# Nanobody substitutions against an MmcQ/YjbR protein

A phenylalanine projects from a strand of the target, an MmcQ/YjbR family DNA-binding protein from Actinomycetes, and the nanobody's CDR2 loop gathers around it. CDR3 reaches across to a neighbouring loop and nearby lysines.

Target: MDDAQLYEVAFTHALELPGAEERPFAPGWTAVRVAEKWFMVATERQGQQLINVKATPDDITALRQAYTSIQPGYHMNKTHWISITAGDDMSAQFVRELITDSYALIVAALPRAKRPYLSAPYLAN

Starting nanobody: QVQLQESGGGLVQAGGSLRLSCAASERISSLSVMGWFRQGPGKEREFAAAILINIGGIYYADSVKGRFTISRDNDKNTVYLQMNSLKPDDTAVYYCAAAPRLDVFDPEDEDDYDYWGQGTQVTVSS

Structure prediction before any mutation:
Amino acid sequence: MDDAQLYEVAFTHALELPGAEERPFAPGWTAVRVAEKWFMVATERQGQQLINVKATPDDITALRQAYTSIQPGYHMNKTHWISITAGDDMSAQFVRELITDSYALIVAALPRAKRPYLSAPYLAN
Amino acid sequence: QVQLQESGGGLVQAGGSLRLSCAASERISSLSVMGWFRQGPGKEREFAAAILINIGGIYYADSVKGRFTISRDNDKNTVYLQMNSLKPDDTAVYYCAAAPRLDVFDPEDEDDYDYWGQGTQVTVSS
């Protein structure tokens, strides 16, 4: 997938998740949060789109070994965050899965009173 | 271990200005976020302002937006809070806070900050 497709797929999918809202994160950075916690943080680096998402440390190790388009989380805690870039090893479906997994990690860590009502089967998929 | 030391608090008349400083014991470029919280008499501690040190994101509580300005000086390992147009409701102990890495982060959530200063009193007289 290319840069424009990566950006479009990532933001379209992230904003469909329950309680997701887009906010400026910093100059040149845009992010999506749920209950004021960031689950996706995007910027450009050297003219390329870059999407940061959260993953477990074990998944990060495996993902970074398997995919050249997955790098340590740019400006994020690299034990818990990865960067997704455009590349032939990235599909729209896989990018959506990585974003959904990041969202699920954030929601699972929220106090129950702060969790969005989940009428869709996101955690049951 | 990061030590944070606030200074610049004091008594000021309504409409006046103060600048708070927070000096860090290590380079602030090794911290991802620094912020200011405040606790007024009989109130819960609340968010005032935060800055993402290395990427420049800035956040304000609605109650201070337009009156307060957060900034940094990397050479002095210091973050500042410039407080203008002060009101009696701004009377509080002001705390500096920091986190070394961006993880699950909400700039307004005090539980996301790892290091805290001792606080400095700001009193705004009418």

All structures and effects come from computational prediction of the interface, not from measurement. Numbering is sequential along each chain, with no antibody scheme. Each design is built on, and compared with, the best so far: the parent.

## D103→M

Binder D103 forms a salt bridge with target K54 and hydrogen bonds with target N77 and H80. What happens with methionine there? Predicted affinity falls. The pose is uncertain, but a nonpolar side chain presumably forfeits those interactions.

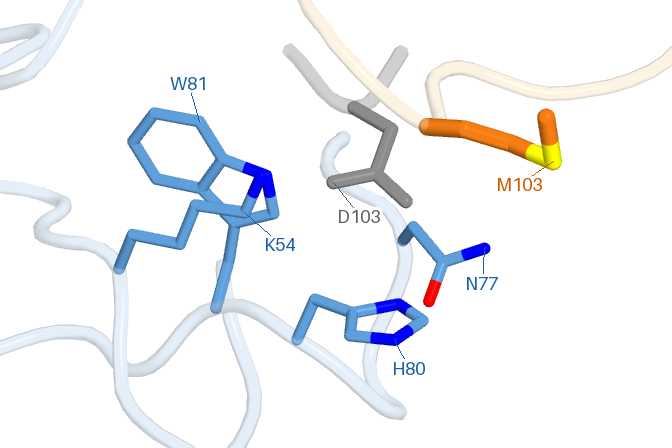
D103→M, old side chain gray and new orange, with target K54, N77, H80 and W81 in blue. Dashes in these pictures mark polar contacts in a single prediction; some don't hold up in repeat predictions, and the text doesn't count them.

## N54→D + Y59→R

Binder N54 grazes target H75, while Y59 hydrogen-bonds to the backbone of target F25. How does charging both positions play out? The design is predicted to bind worse. No reliable pose emerges, and either substitution could be responsible.

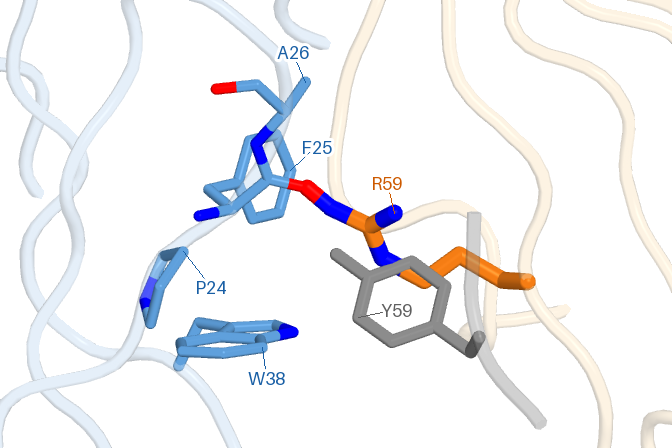
Y59→R with target P24, F25, A26 and W38.

## G57→I + F105→Y

Binder G57 skims target F25, A26 and P27, and F105 rests on target W38. What do added bulk and a hydroxyl bring? Predicted affinity falls sharply, leaving the pose unresolved. Isoleucine may crowd CDR2, or the hydroxyl may disturb aromatic packing.

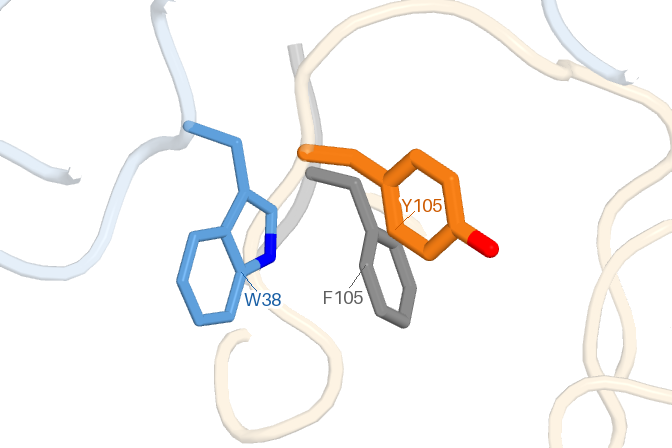
F105→Y laid onto the parent's pose, beside target W38.

## D103→E + D112→N

Binder D103 pairs with target K54, and D112 with target K37. What if one acid grows and the other becomes an amide? This underperforms in silico. Without a dependable pose, a misplaced charge and a lost salt bridge both remain possible causes.

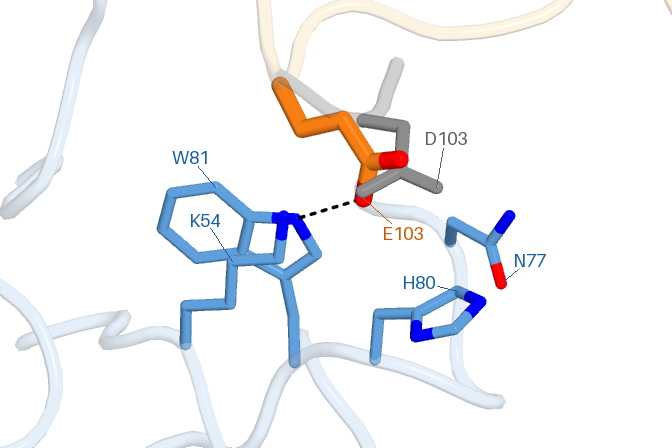
D103→E with target K54, N77, H80 and W81.

## I55→V + D103→W

Binder I55 lies against target F25, A26, W29 and H75, while D103 holds its polar partners. How does shrinking the first and enlarging the second fare? Binding is predicted to be far worse, with no trustworthy pose. An indole plausibly fits poorly where a small acid sits, though valine may contribute.

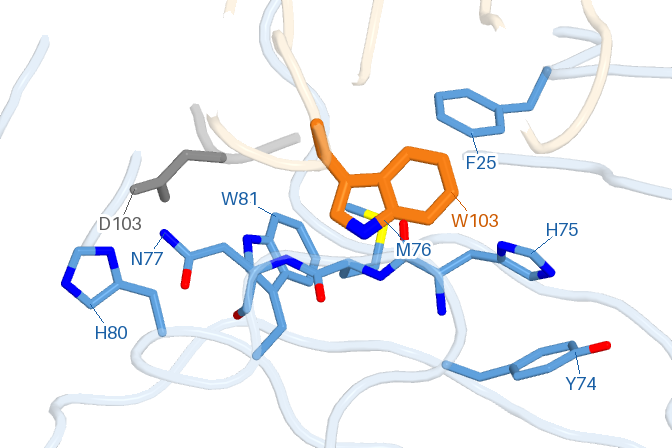
D103→W laid onto the parent's pose, near target H75, M76, N77, H80 and W81.

## G56→R + L102→F

Binder G56 brushes target A26 and P27. Binder L102 contacts target F25 and M76 and shares a backbone hydrogen bond with target N77. What do larger side chains do here? They are expected to hurt. Crowding at either position is conceivable, but the placement is too uncertain to tell.

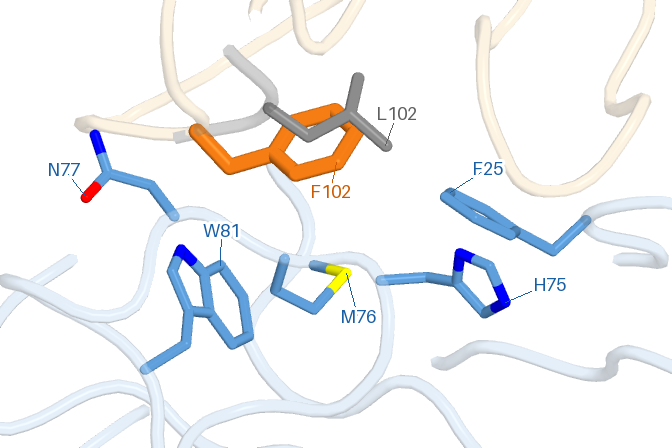
L102→F with target F25, M76 and N77.

## I55→L + R101→E

Binder I55 touches target F25, A26, W29 and H75, and R101 leans on target N77. What comes of moving a branch and reversing a charge? Predicted affinity rises, and this design becomes the parent. L55 keeps the aromatic contacts but leaves target A26, while E101 adds a hydrogen bond to target N77. That bond may explain the gain, although leucine's shape could matter too.

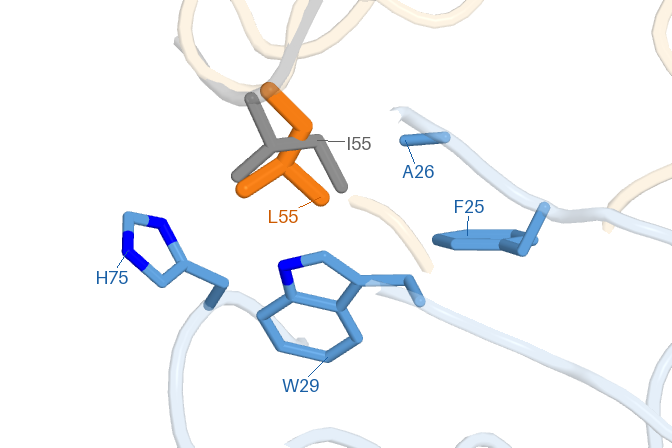
I55→L with target F25, A26, W29 and H75.

## L55→I + D103→T

Binder L55 sits on the aromatic patch, and D103 now engages target K54, N77, H80 and W81. Where does restoring isoleucine alongside a threonine lead? The pair is predicted to be deleterious. I55 regains target A26. T103 touches target N77 and has a backbone hydrogen bond with target W81, but the salt bridge disappears, and binder L102 leaves target F25. The missing charge is a likely contributor.

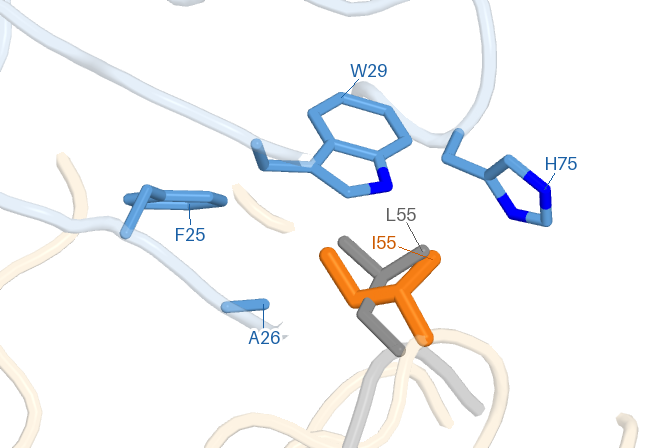
L55→I with target F25, A26, W29 and H75.

## L55→V + D103→V

What if valine replaces both binder L55, against target F25, W29 and H75, and binder D103, paired with target K54? Predicted affinity drops steeply. No pose is convincing, but valine has less reach than leucine and cannot form aspartate's salt bridge.

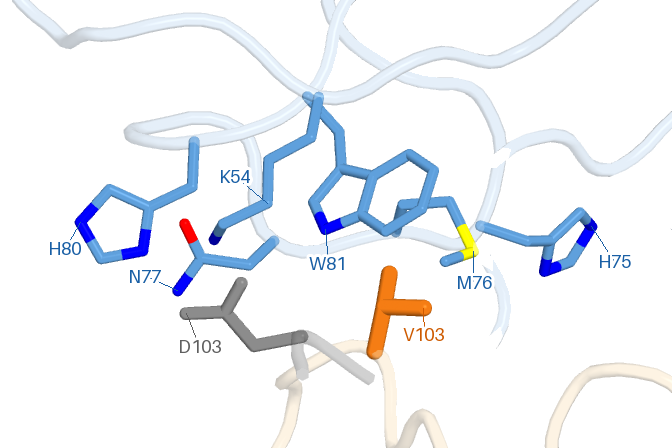
D103→V laid onto the parent's pose, near target K54, N77, H80 and W81.

## D103→N + V104→R

Beside the D103 salt bridge, binder V104 nestles against target K37, K54 and I106. How do an amide and an arginine compare? They underperform in silico. N103 has only a backbone hydrogen bond with target W81, and R104 scarcely reaches target K37. A more positive loop probably suits these lysines poorly.

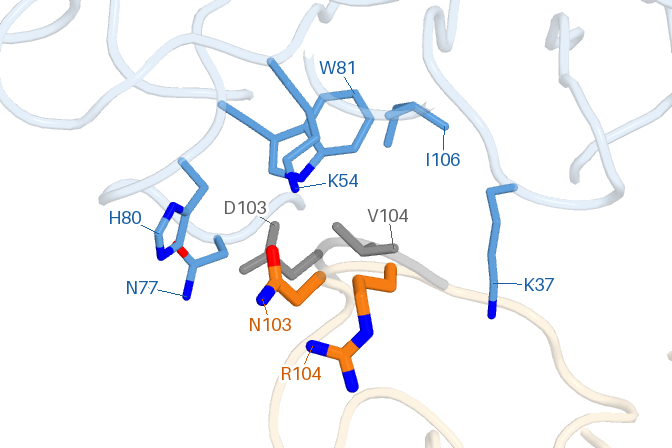
D103→N + V104→R with target K37, K54, W81 and I106.

## D103→I

And isoleucine alone, where binder D103 meets target K54, N77, H80 and W81? The design is predicted to bind far worse. Its pose is unsettled, but the loss belongs to this position, probably because a branched hydrocarbon cannot satisfy polar partners.

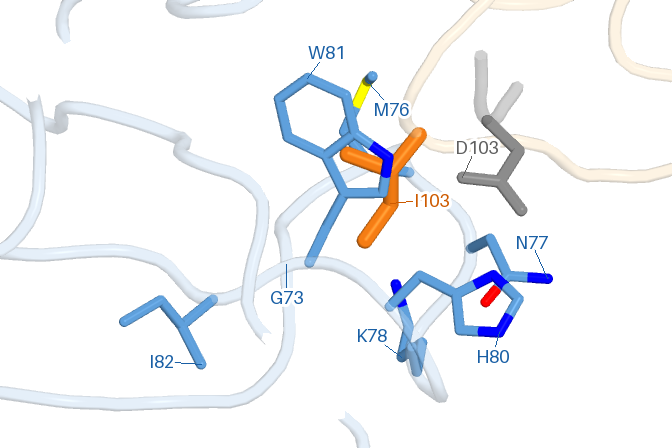
D103→I laid onto the parent's pose, near target M76, N77, H80 and W81.

## D106→G + D112→T

Binder D106 lies against target E36 and K37, and D112 pairs with that lysine. What follows from removing both acids? The change is predicted to be neutral, and the parent stays. G106 only grazes the target, T112 disengages, and binder D109 also loses its bridge to target K37. New contacts may compensate: binder V104 makes a backbone hydrogen bond with target W38, binder F105 meets target K37, and binder E108 pairs with target R33.

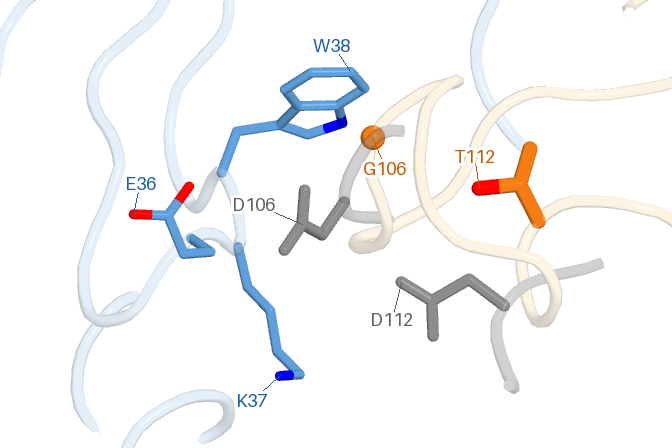
D106→G + D112→T with target E36, K37 and W38.

## L52→V + F105→I

Binder L52 presses on target F25, and F105 on target W38. How do smaller hydrophobic residues perform? They are expected to hurt greatly. No clear pose results, and thinner packing against either ring could be the cause.

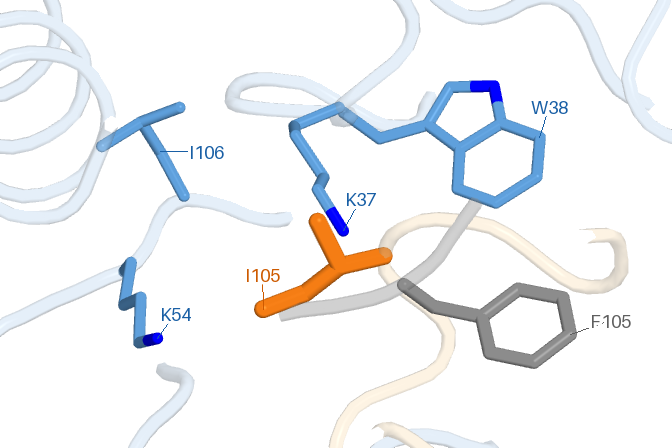
F105→I with target K37, W38, K54 and I106.

## A99→I + Y113→W

Neither binder A99 nor Y113 touches the target steadily. Does enlarging them matter? This design outperforms the parent in silico and replaces it. Neither new residue makes steady contact either, so the interface contacts do not explain the gain.

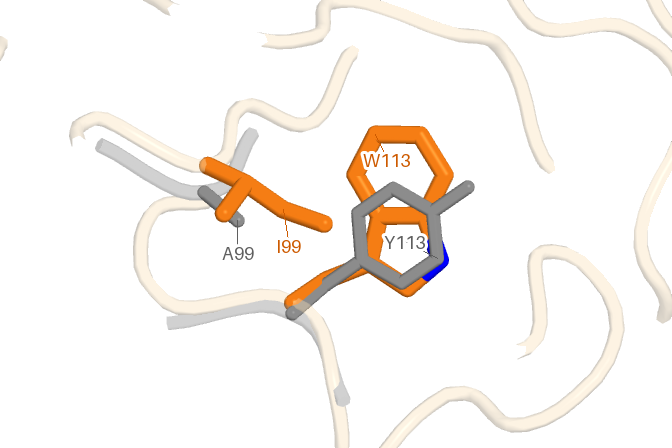
A99→I + Y113→W, with no target residue close enough to draw.

## E101→S

Binder E101 rests against target N77 and hydrogen-bonds to it. What does serine offer? Predicted affinity is essentially unchanged, so glutamate stays. S101 keeps the hydrogen bond, suggesting that length and negative charge are dispensable here.

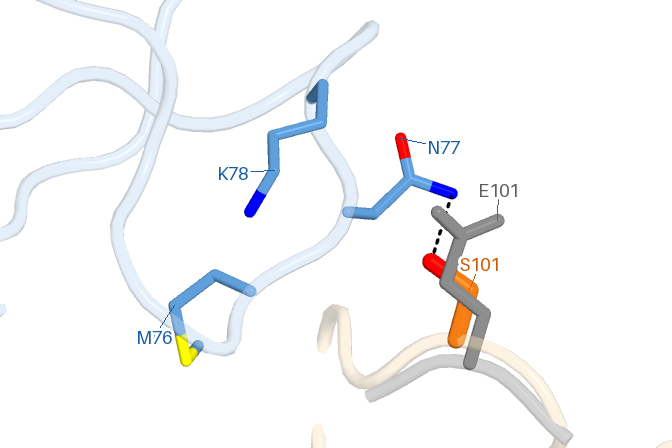
E101→S with target M76, N77 and K78.

## L102→I

Binder L102 touches target F25 and M76, its backbone bonded to target N77. Does its isomer behave differently? The substitution is predicted to be beneficial and is carried forward. I102 keeps target M76 and the backbone bond but leaves target F25, and binder V104 leaves target K54. These losses do not explain the gain; perhaps β-branching steadies the loop.

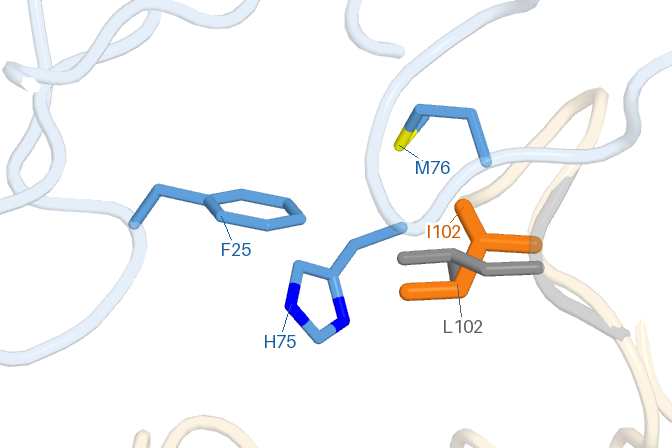
L102→I with target F25, H75 and M76.

## V104→W

Binder V104 now contacts target K37 and I106. What does a large ring do there? Predicted affinity falls. Yet W104 keeps both partners and adds target A109, binder F105 reaches target F25, and binder D103 gains a backbone hydrogen bond with target W81. The contacts leave the loss unexplained, though the bulk might strain CDR3.

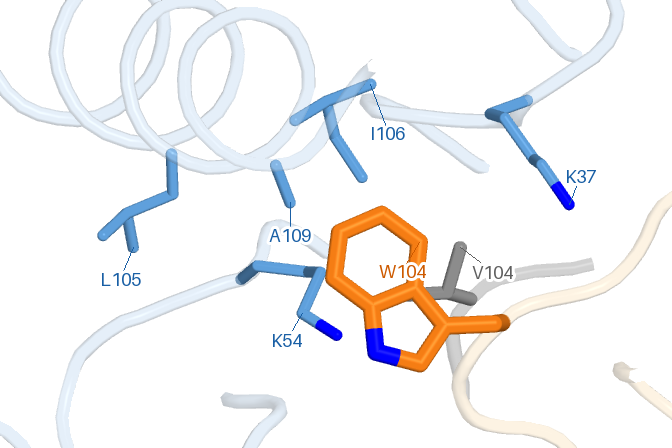
V104→W with target K37, I106 and A109.

## D112→S

Binder D112 forms a salt bridge with target K37. How does serine fare? It is predicted to bind worse, and the parent stands. S112 has no lasting target contact. The lost bridge probably costs here because the compensating contacts seen with D106→G + D112→T do not appear.

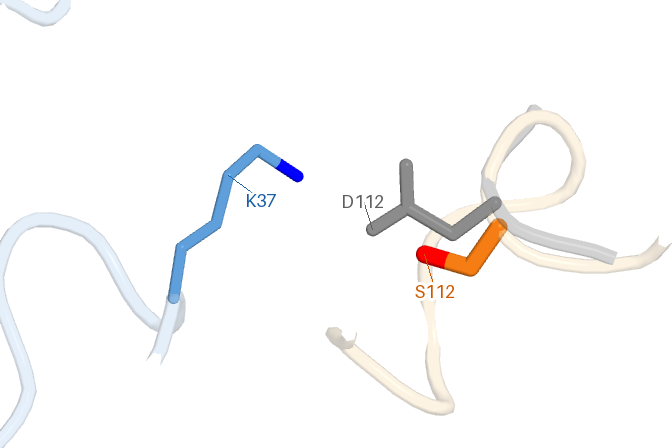
D112→S with target K37.

## I55→L + A99→I + R101→E + L102→I + Y113→W

The best design carries these substitutions, has a confidently modelled interface, and is predicted to bind far better than the start.

Final nanobody: QVQLQESGGGLVQAGGSLRLSCAASERISSLSVMGWFRQGPGKEREFAAAILINLGGIYYADSVKGRFTISRDNDKNTVYLQMNSLKPDDTAVYYCAAIPEIDVFDPEDEDDWDYWGQGTQVTVSS

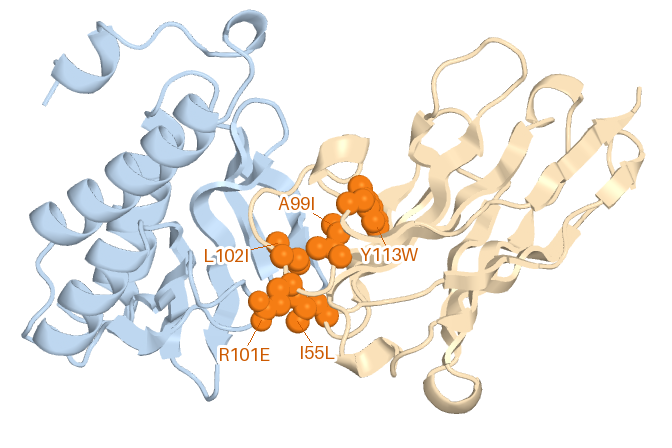
The final complex, target pale blue and binder pale orange, with side chains that differ from the start as orange spheres.

So what does this target want? The predictions favor aspartate at binder position 103, facing target K54, N77, H80 and W81. Every design replacing it ranks lower, although only methionine and isoleucine are tested alone. Around it, they favor a hydrogen-bonding side chain at 101, isoleucine at 102, compact valine at 104, and an acid at 112 for target K37.

With evidence only from paired substitutions, they also favor binder L52, L55 and Y59 around target F25, binder F105 against target W38, and binder I99 with W113 outside the contact surface. They disfavor hydrophobic residues at 103 and bulk at 104, and, less certainly, large replacements for the binder's glycines at 56 and 57.